Tuning a minibinder against a Lactobacillus PTS sugar transporter subunit IIA

Target sequence (possibly one domain of the protein): MKIEEEYLRVKISKFSELKDCVINLTRKLEPSLSREEILADIKKRDEMGDGLVSTSILIIHVIDQKIKQDTIFYITLENKISYFSVSEKNDYQLAKVILLVINPKHNLTSANHLMNFIKNK

Starting binder, 94 residues: MSEEAKRRLEELKRKLLELMQKLAAEGKSPEEILDAVLEAIEENGFELTDEMRRIITNLFLAQFGDMPSGDWSQEQMESGVDTIIQVIVSFLED

Folding the sequences together gives this model.
């Protein structure tokens, strides 16, 4: 299964707007998922630990067997936004978000571009 | 990267795949298998920083966290190990 990759720049000011952005991107990709299903998928994954991978980069996971086209969104935030990490018990200023929209029955095969995005300033 | 480093990484790749196959056959949870994989990386002489651990954890759980290990395919396990190696290579080339 070939994974799709999209690079975006977004102008948002707070985390609730990021959630709306994630839902909209996911629903455009997979219309069979409702807003409520997407939020539940995110919450289910967050219960295993949040996706904070550095002081300014968050991975958000939408993992669902209804996903037909696995996609990674590499999102650069034009303005940093506040994020509270429950697992780290601390506030962070997010600059980048990686949104994984994947079917767990498929293969996740593309780490090179993800690593380049994480390391690129 | 040197040819020695490439050979060490190929050996690590084989060892991680064998470890995952064994633990999945034993019915270990995704979290137990992840912990064993992280330990094996360090036991084979590769340093894992906190950042590397977080990235590997996120990618591993994205692929495997929602499925019992008995449901994992050989192809999925190979892809997961390749992804882990790519993360390690990225930090070695810094």
């Amino acid at each position: 299964m070939k994974i799709e990759e999209e690079y975006l720049r977004v102008k948002i000011s707070k985390f609730s707007e990021l959630k709306d952005c994630v839902i909209n991107l996911t629903r455009k990709l997979e219309p069979s998922l409702s807003r409520e299903e997407i939020l539940a998928d995110i919450k289910k994954r967050d219960e295993m630990g949040d996706g904070l991978v550095s002081t300014s980069i968050l991975i958000i996971h939408v993992i669902d067997q209804k996903i037909k086209q696995d996609t990674i969104f590499y999102i650069t935030l034009e303005n940093k936004i506040s994020y509270f990490s429950v697992s780290e018990k601390n506030d962070y200023q997010l600059a980048k978000v990686i949104l994984l929209v994947i079917n767990p029955k498929h293969n996740l095969t593309s780490a090179n571009h993800l690593m380049n995005f994480i390391k690129n300033k | 990267m040197s040819e020695e480093a490439k050979r060490r990484l190929e050996e690590l790749k084989r060892k991680l795949l064998e470890l995952m196959q064994k633990l999945a056959a034993e019915g270990k949870s995704p979290e137990e298998i992840l912990d064993a994989v992280l330990e094996a990386i360090e036991e084979n002489g590769f340093e894992l920083t906190d950042e590397m651990r977080r990235i590997i954890t996120n990618l591993f759980l994205a692929q495997f966290g929602d499925m019992p290990s008995g449901d994992w395919s050989q192809e999925q396990m190979e892809s997961g190990v390749d992804t882990i190696i790519q993360v390690i290579v990225s930090f070695l080339e810094d």

The site on the target combined helical residues (including Lys44, Arg45, Met48, Met115, Ile118 and Lys119), strand residues (Ile59, His61, Ile63, Leu100 and Ile102), and loops around Val53, Glu88 and Pro104 to Ala111. The binder faced it with helices 3 and 4 and the loop between them. All structures and binding effects here were inferred by computation, not observed. Each round modified the current lead and was compared with it, beginning with the starting binder. Replacements always refer to the binder.

In round 1, L59E + A62S was expected to hurt binding badly. Both helix 3 residues had only grazed the target, Leu59 near its Leu108 and Leu114, and Ala62 near its His61, Ile63, Leu100, Ile102 and Leu108. The variant could not be placed reliably. Putting a charge and a hydroxyl against this mostly greasy surface may have cost water contacts with nothing in return.

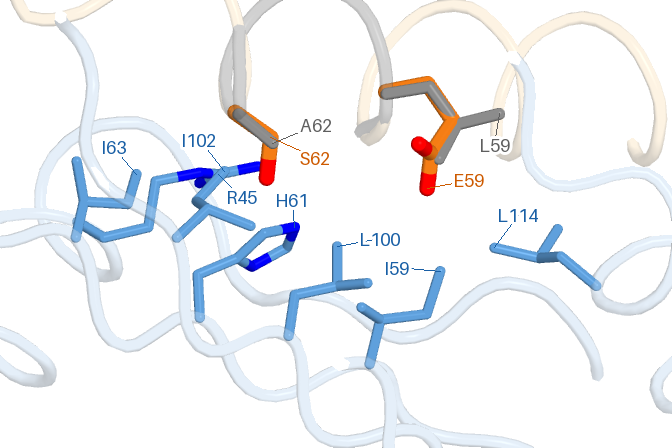
A62S and L59E near target His61, Ile63 and Leu114, with old side chains gray, new ones orange and target residues blue. Throughout, dashed lines are the polar contacts of just the one model drawn; a bond that most other predictions lack is treated as absent in the text.

Round 2 tried R54I + N58A + L61V + Q76E, also expected to hurt heavily. Binder Arg54 had formed a salt bridge with target Glu88, and Asn58 had hydrogen-bonded to target Arg45 and His61. Binder Leu61 had rested on target Arg45 and Met48, while Gln76 bonded to the target backbone from Pro104 to His106. No trustworthy binding mode emerged, so the damage could not be apportioned.

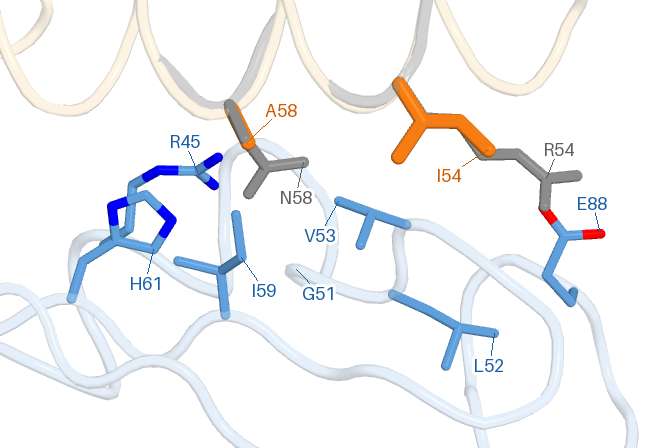
N58A and R54I, overlaid on the earlier design's pose, with target Arg45, His61 and Glu88.

E31K + D66E, in round 3, was expected to make little difference. Binder residue 31, in helix 2, lost a faint contact with target Met48. In the loop, the longer Glu66 kept Asp66's contact with target Ile63 and added a salt bridge to target Lys44, while binder Leu59 settled against target Leu108. The starting binder remained the lead.

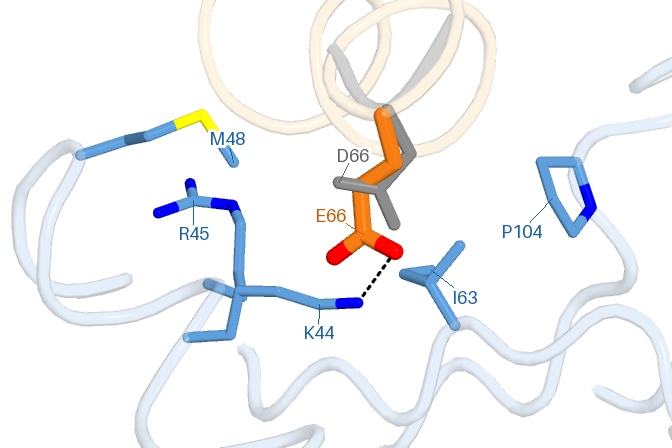
D66E with target Lys44 and Ile63.

Round 4, E51D + E75D, was expected to hurt. Binder Glu51 had brushed target Val53, Ser54 and Ile118, whereas Asp51 brushed only Val53. On helix 4, Asp75 lost the hydrogen bond and packing that Glu75 had with target Asn107. Both replacements kept the charge but removed a methylene, which suggested a problem of reach.

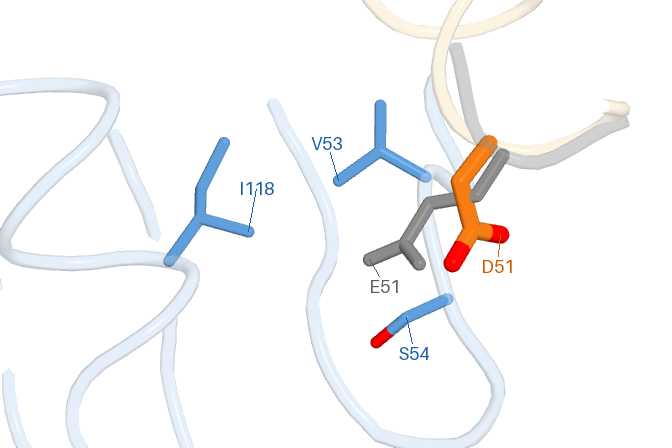
E51D beside target Val53, Ser54 and Ile118.

A large loss was predicted for A62I + D66E in round 5. Ile62 packed against target His61, Ile63 and Leu100, and Glu66 paired with target Lys44. However, binder Asn58 lost its packing on target His61, Leu61 its packing on target Arg45, and Gln63 its bond to the target's His106 backbone. Since D66E had appeared in a neutral round, the likelier cause was the branched isoleucine wedging the surfaces apart.

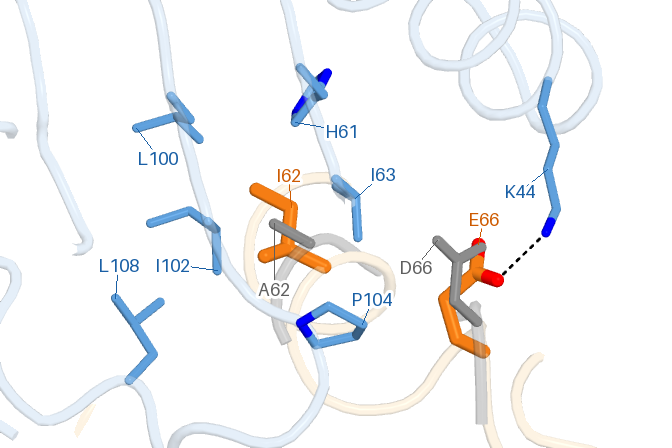
A62I and D66E with target Lys44, His61, Ile63 and Leu100.

Round 6 combined R54N + N58S + L61Q + E75T and was expected to hurt. Binder Asn54 still lay on target Val53 but had no charge to offer target Glu88. Ser58 kept hydrogen bonding to target His61 but lost the bond to Arg45 and the surrounding packing. Gln61 only skimmed target Arg45 and Met48, as Thr75 did target Asn107. All four positions had given something up.

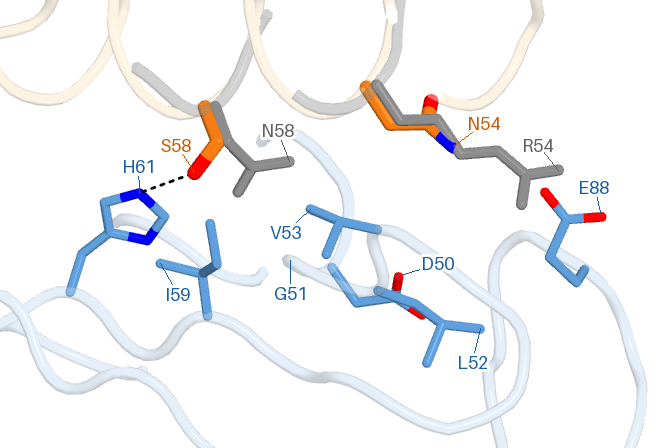
N58S and R54N near target Val53, His61 and Glu88.

For I55K + N58K + L61F + A62M in round 7, the expected harm was severe. Binder Ile55 had sat among target Val53, Met115 and Ile118, an unfriendly setting for a charge, and the other three replacements all added bulk to the same face of helix 3. Crowding and buried charge were plausible causes, but the model gave no dependable complex to inspect.

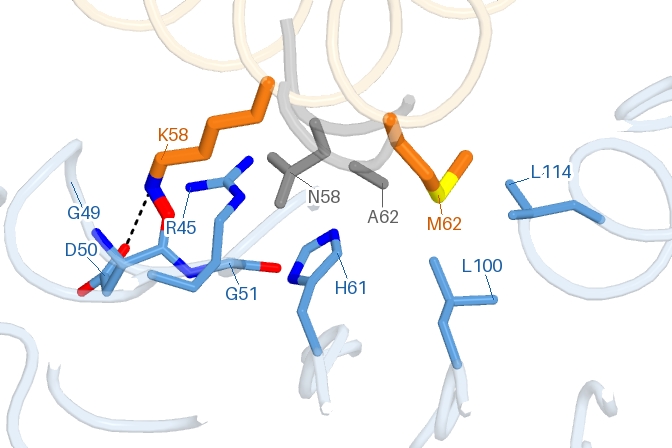
N58K and A62M near target Arg45, His61 and Leu100.

Round 8 made N58F alone, and it was expected to hurt greatly. The ring packed on target Asp50, Gly51 and His61, and its backbone bonded to His61, but asparagine's side-chain bonds to target Arg45 and His61 were gone. Binder Leu61 also stopped packing on target Arg45 and Met48, and Gln63 lost its bond to target His106. New links to Arg45 from binder Asp66 and the Leu61 backbone did not compensate. The spot apparently suited a compact amide that could both donate and accept hydrogen bonds.

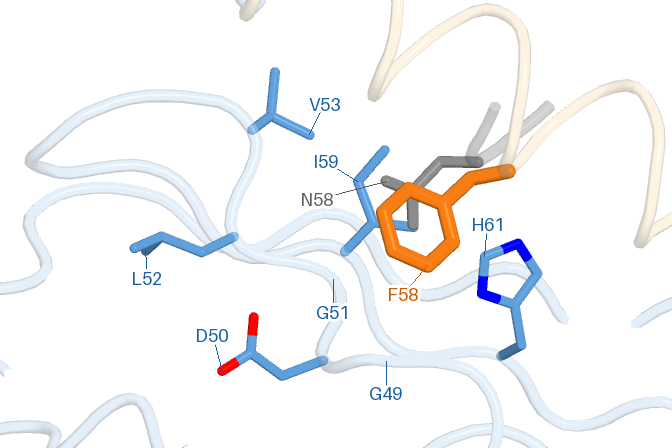
N58F with target Asp50, Gly51 and His61.

E51Q, in round 9, was expected to help. Where binder Glu51 had hardly met the target, Gln51 hydrogen-bonded to the backbone of target Val53. Glutamine has the same reach but carries a donor that glutamate lacks, and shedding a charge beside nonpolar residues may also have contributed. This variant became the current lead.

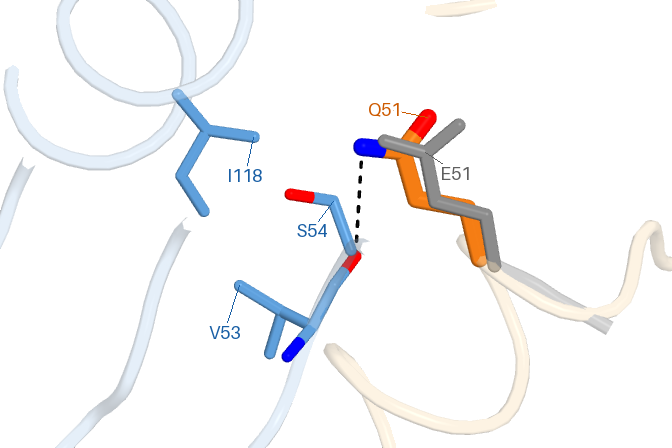
E51Q beside target Val53, Ser54 and Ile118.

Round 10, S90A on helix 4, was expected to leave binding about the same. Ala90 retained the packing on target Met115 and the backbone bond to target Lys119, losing only the hydroxyl's bond to that lysine. That bond seemed to be worth little. The lead kept its serine.

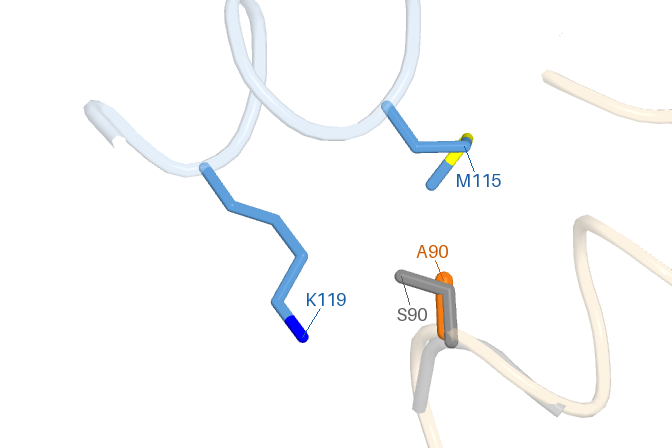
S90A with target Met115 and Lys119.

On its own in round 11, D66E was expected neither to help nor to hurt. In the current lead, binder Asp66 already paired with target Lys44 and touched Ile63 and Pro104. Glu66 kept the salt bridge and the Ile63 contact and traded packing on Pro104 for packing on Lys44, while binder Gln63 picked up target Leu108. The replacement was not retained.

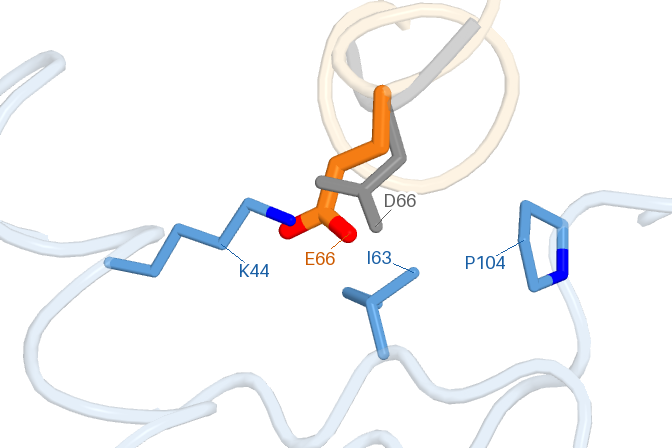
D66E with target Lys44, Ile63 and Pro104.

Round 12 tested I55L, which was expected to hurt. Leu55 still reached target Met115 and Ile118 but no longer packed on Val53. The two side chains are isomers, so shape was the probable explanation: isoleucine branches closer to the backbone, which seemed to let it cover all three partners.

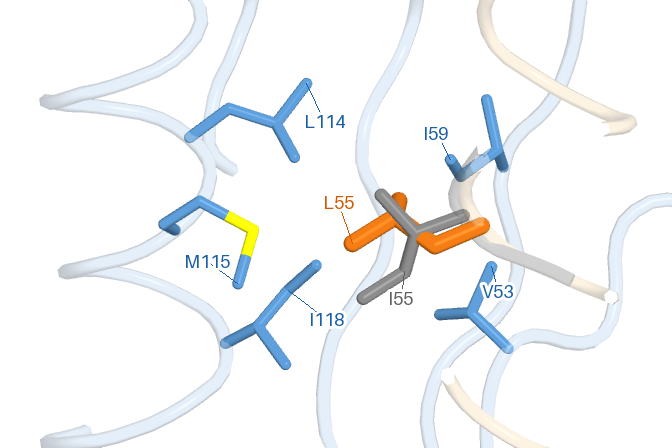
I55L among target Val53, Met115 and Ile118.

G65Y + Q76K, in round 13, was expected to help. Binder Gly65, in the loop, had scarcely reached target Met48, while Tyr65 spread across target Lys44, Arg45, Met48 and Ile63. Lys76 kept glutamine's bonds to the backbone of target Pro104 and His106. Binder Gln63 exchanged its bonds to the target backbone for packing on Leu108, Thr83 gained packing on target Leu108 and Ser110, and Asp66 left target Ile63. The ring's broad footprint was an appealing explanation, but neither replacement was tested separately. Both entered the current lead.

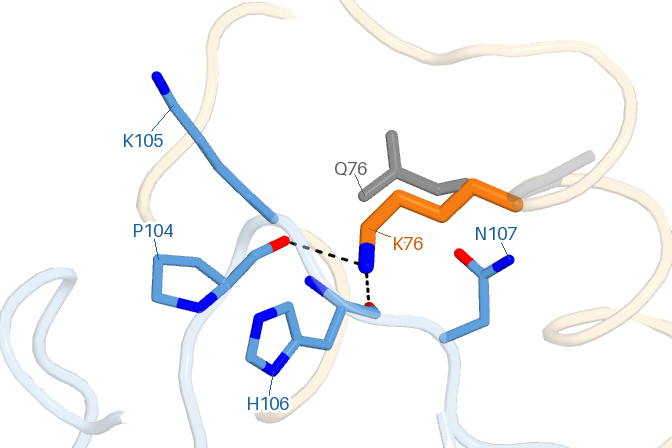
Q76K beside the target loop from Pro104 to Asn107.

Round 14, E31Q + L59F + E75N + D94T, was expected to hurt substantially. Phe59 packed on target Ala111 and Leu114, but binder Thr83 lost its packing on target Leu108 and Ser110, and Gln86 lost a bond to the target's Thr109 backbone. Gln31 loosened from target Met48, Asn75 dropped the bond to target Asn107, and residue 94 remained marginal beside target Lys119. The larger ring may have pushed the target loop away from helix 4, though the other replacements could have shared the blame.

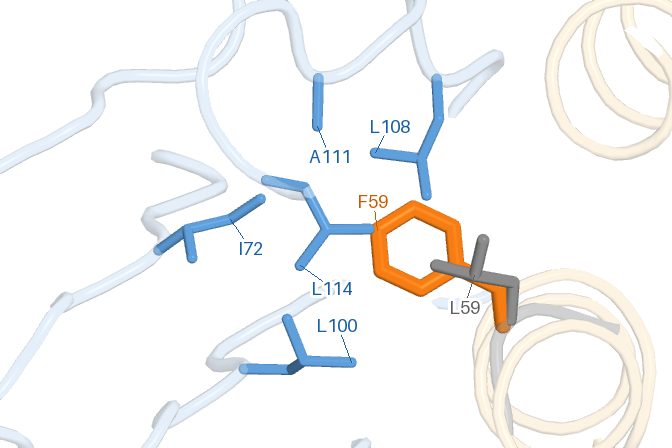
L59F near target Leu108, Ala111 and Leu114.

With R54E + N58K in round 15 came another large predicted loss. Glu54 stayed on target Val53 but gave up the salt bridge to Glu88 and a bond to the Leu52 backbone. Lys58 bonded to that backbone instead, abandoning target Arg45 and His61. Binder Gln51, Leu61 and Thr83 also lost contacts, despite gains at Leu59 and Ser79. Each new charge matched that of its position's former partner, so repulsion may have added to the cost.

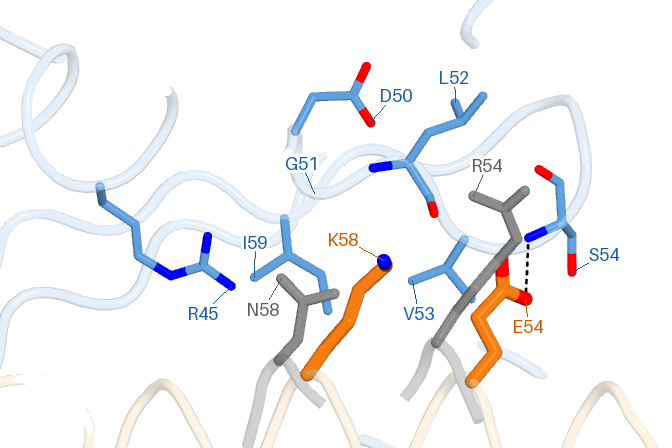
N58K and R54E with target Arg45, Leu52 and Val53.

Round 16, I55A + N58M + S90I + F91Q, was expected to hurt badly. Binder Ile55, Ser90 and Phe91 had all leaned on target Met115, so this altered its cover from two helices at once, while also removing the Asn58 amide. The resulting pose was too uncertain to read contacts from.

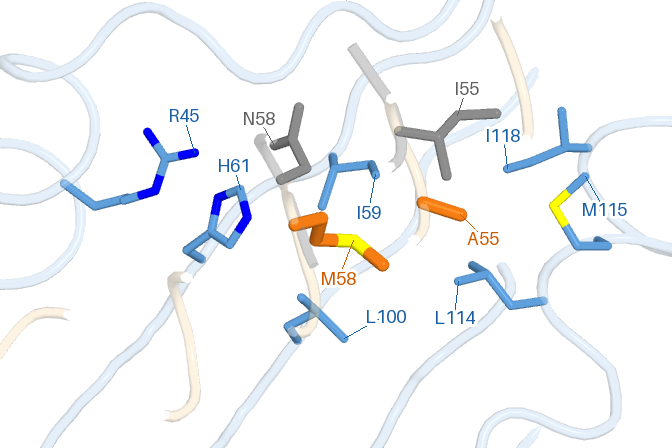
N58M and I55A near target His61, Met115 and Ile118.

In round 17, R54K + L59V + D66Q + T83V was expected to help. Lys54 preserved the contact with target Val53 and the salt bridge to Glu88, though not the Leu52 bond. Val59 only brushed target Leu114. Gln66 swapped the salt bridge to target Lys44 for a bond to the Ile63 backbone and packing on Ile63 and Pro104. Val83, threonine's nonpolar look-alike, lay on target Leu108, Thr109 and Ser110. Binder Lys76 also gained packing on target Asn107, and Gln86 a bond to Ser110. A closer fit along this target loop may have mattered, but no replacement could be credited individually. All four joined the current lead.

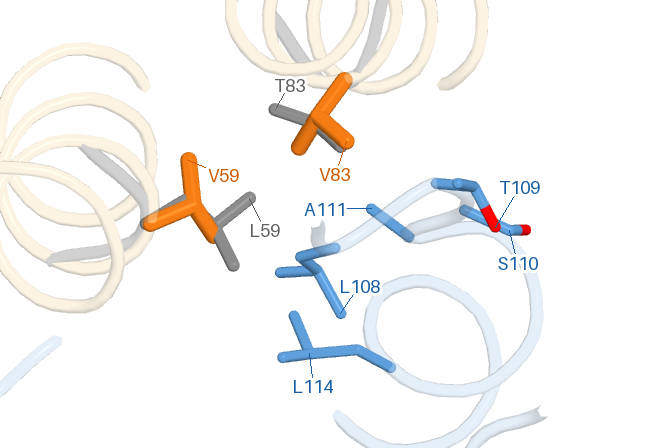
T83V and L59V with target Leu108, Thr109, Ser110 and Leu114.

No real change was expected from E75S in round 18. Binder Glu75 by then made only slight contact with target Asn107. Ser75 hydrogen-bonded to it, and binder Met67 touched target Pro104. The contacts did not explain why these additions brought no benefit, and the lead stayed as it was.

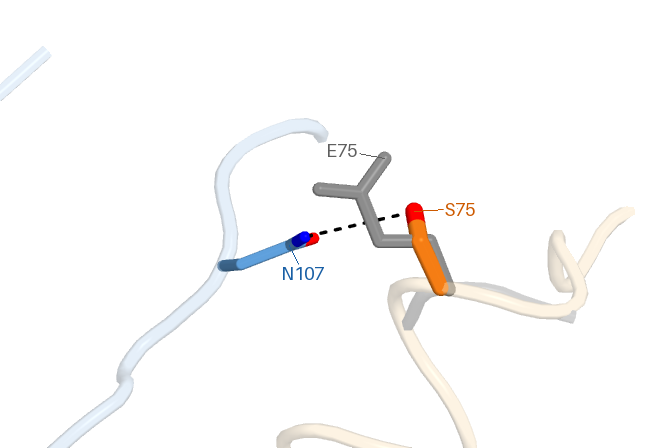
E75S beside target Asn107.

Round 19, E31F, was likewise expected to be neutral. Phe31 packed on target Met48 as the glutamate had, but binder Leu61 lost its own contact with that methionine. One contact may simply have displaced another, and the replacement was not kept.

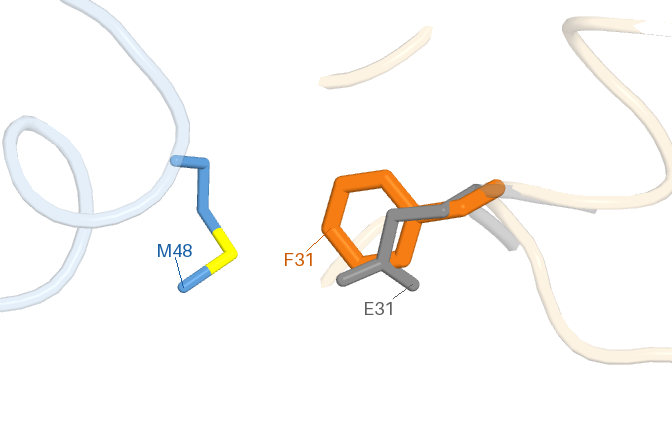
E31F beside target Met48.

The best design overall was the round 17 lead, carrying E51Q + R54K + L59V + G65Y + D66Q + Q76K + T83V. It had a confidently modelled interface and was expected to bind far better than the start.

Its sequence: MSEEAKRRLEELKRKLLELMQKLAAEGKSPEEILDAVLEAIEENGFELTDQMRKIITNVFLAQFYQMPSGDWSQEKMESGVDVIIQVIVSFLED

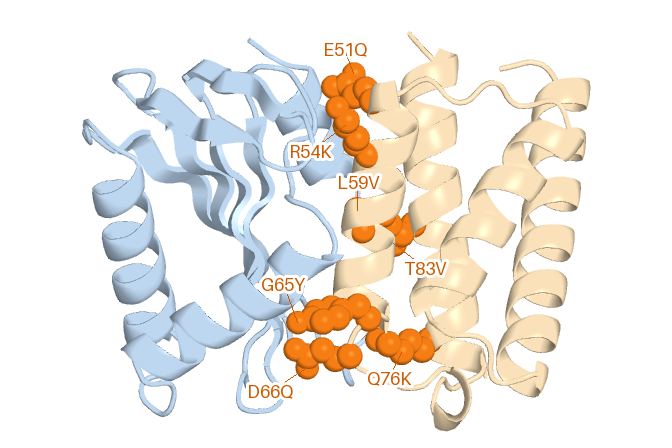
The whole final complex, with the target pale blue, the binder pale orange and side chains that differ from the start as orange spheres.

For this target, the predictions favored a closely fitted helix 3. Single replacements supported Asn58 against target Arg45 and His61, Ile55 across target Val53, Met115 and Ile118, and a glutamine donor at 51 for the target's Val53 backbone. Combined replacements suggested a positive charge at binder 54 for target Glu88, leucine at 61 against target Arg45 and Met48, alanine at 62 and a modest aliphatic residue at 59.

Beyond that helix, the favored binder had an aromatic ring at 65 over target Lys44, Arg45, Met48 and Ile63, and backbone-seeking donors at 66, 76 and 86. Its Val83 lay on the target's Leu108 loop, and Val87 and Phe91 covered target Met115. Binder positions 31, 66, 75 and 90 tolerated some variation.

The predictions argued against extra bulk at binder 58, 59 or 62, charges facing the target's greasy patches, and losing the Asn58 amide. New contacts were not enough on their own, since several larger side chains gained partners while their neighbors lost theirs.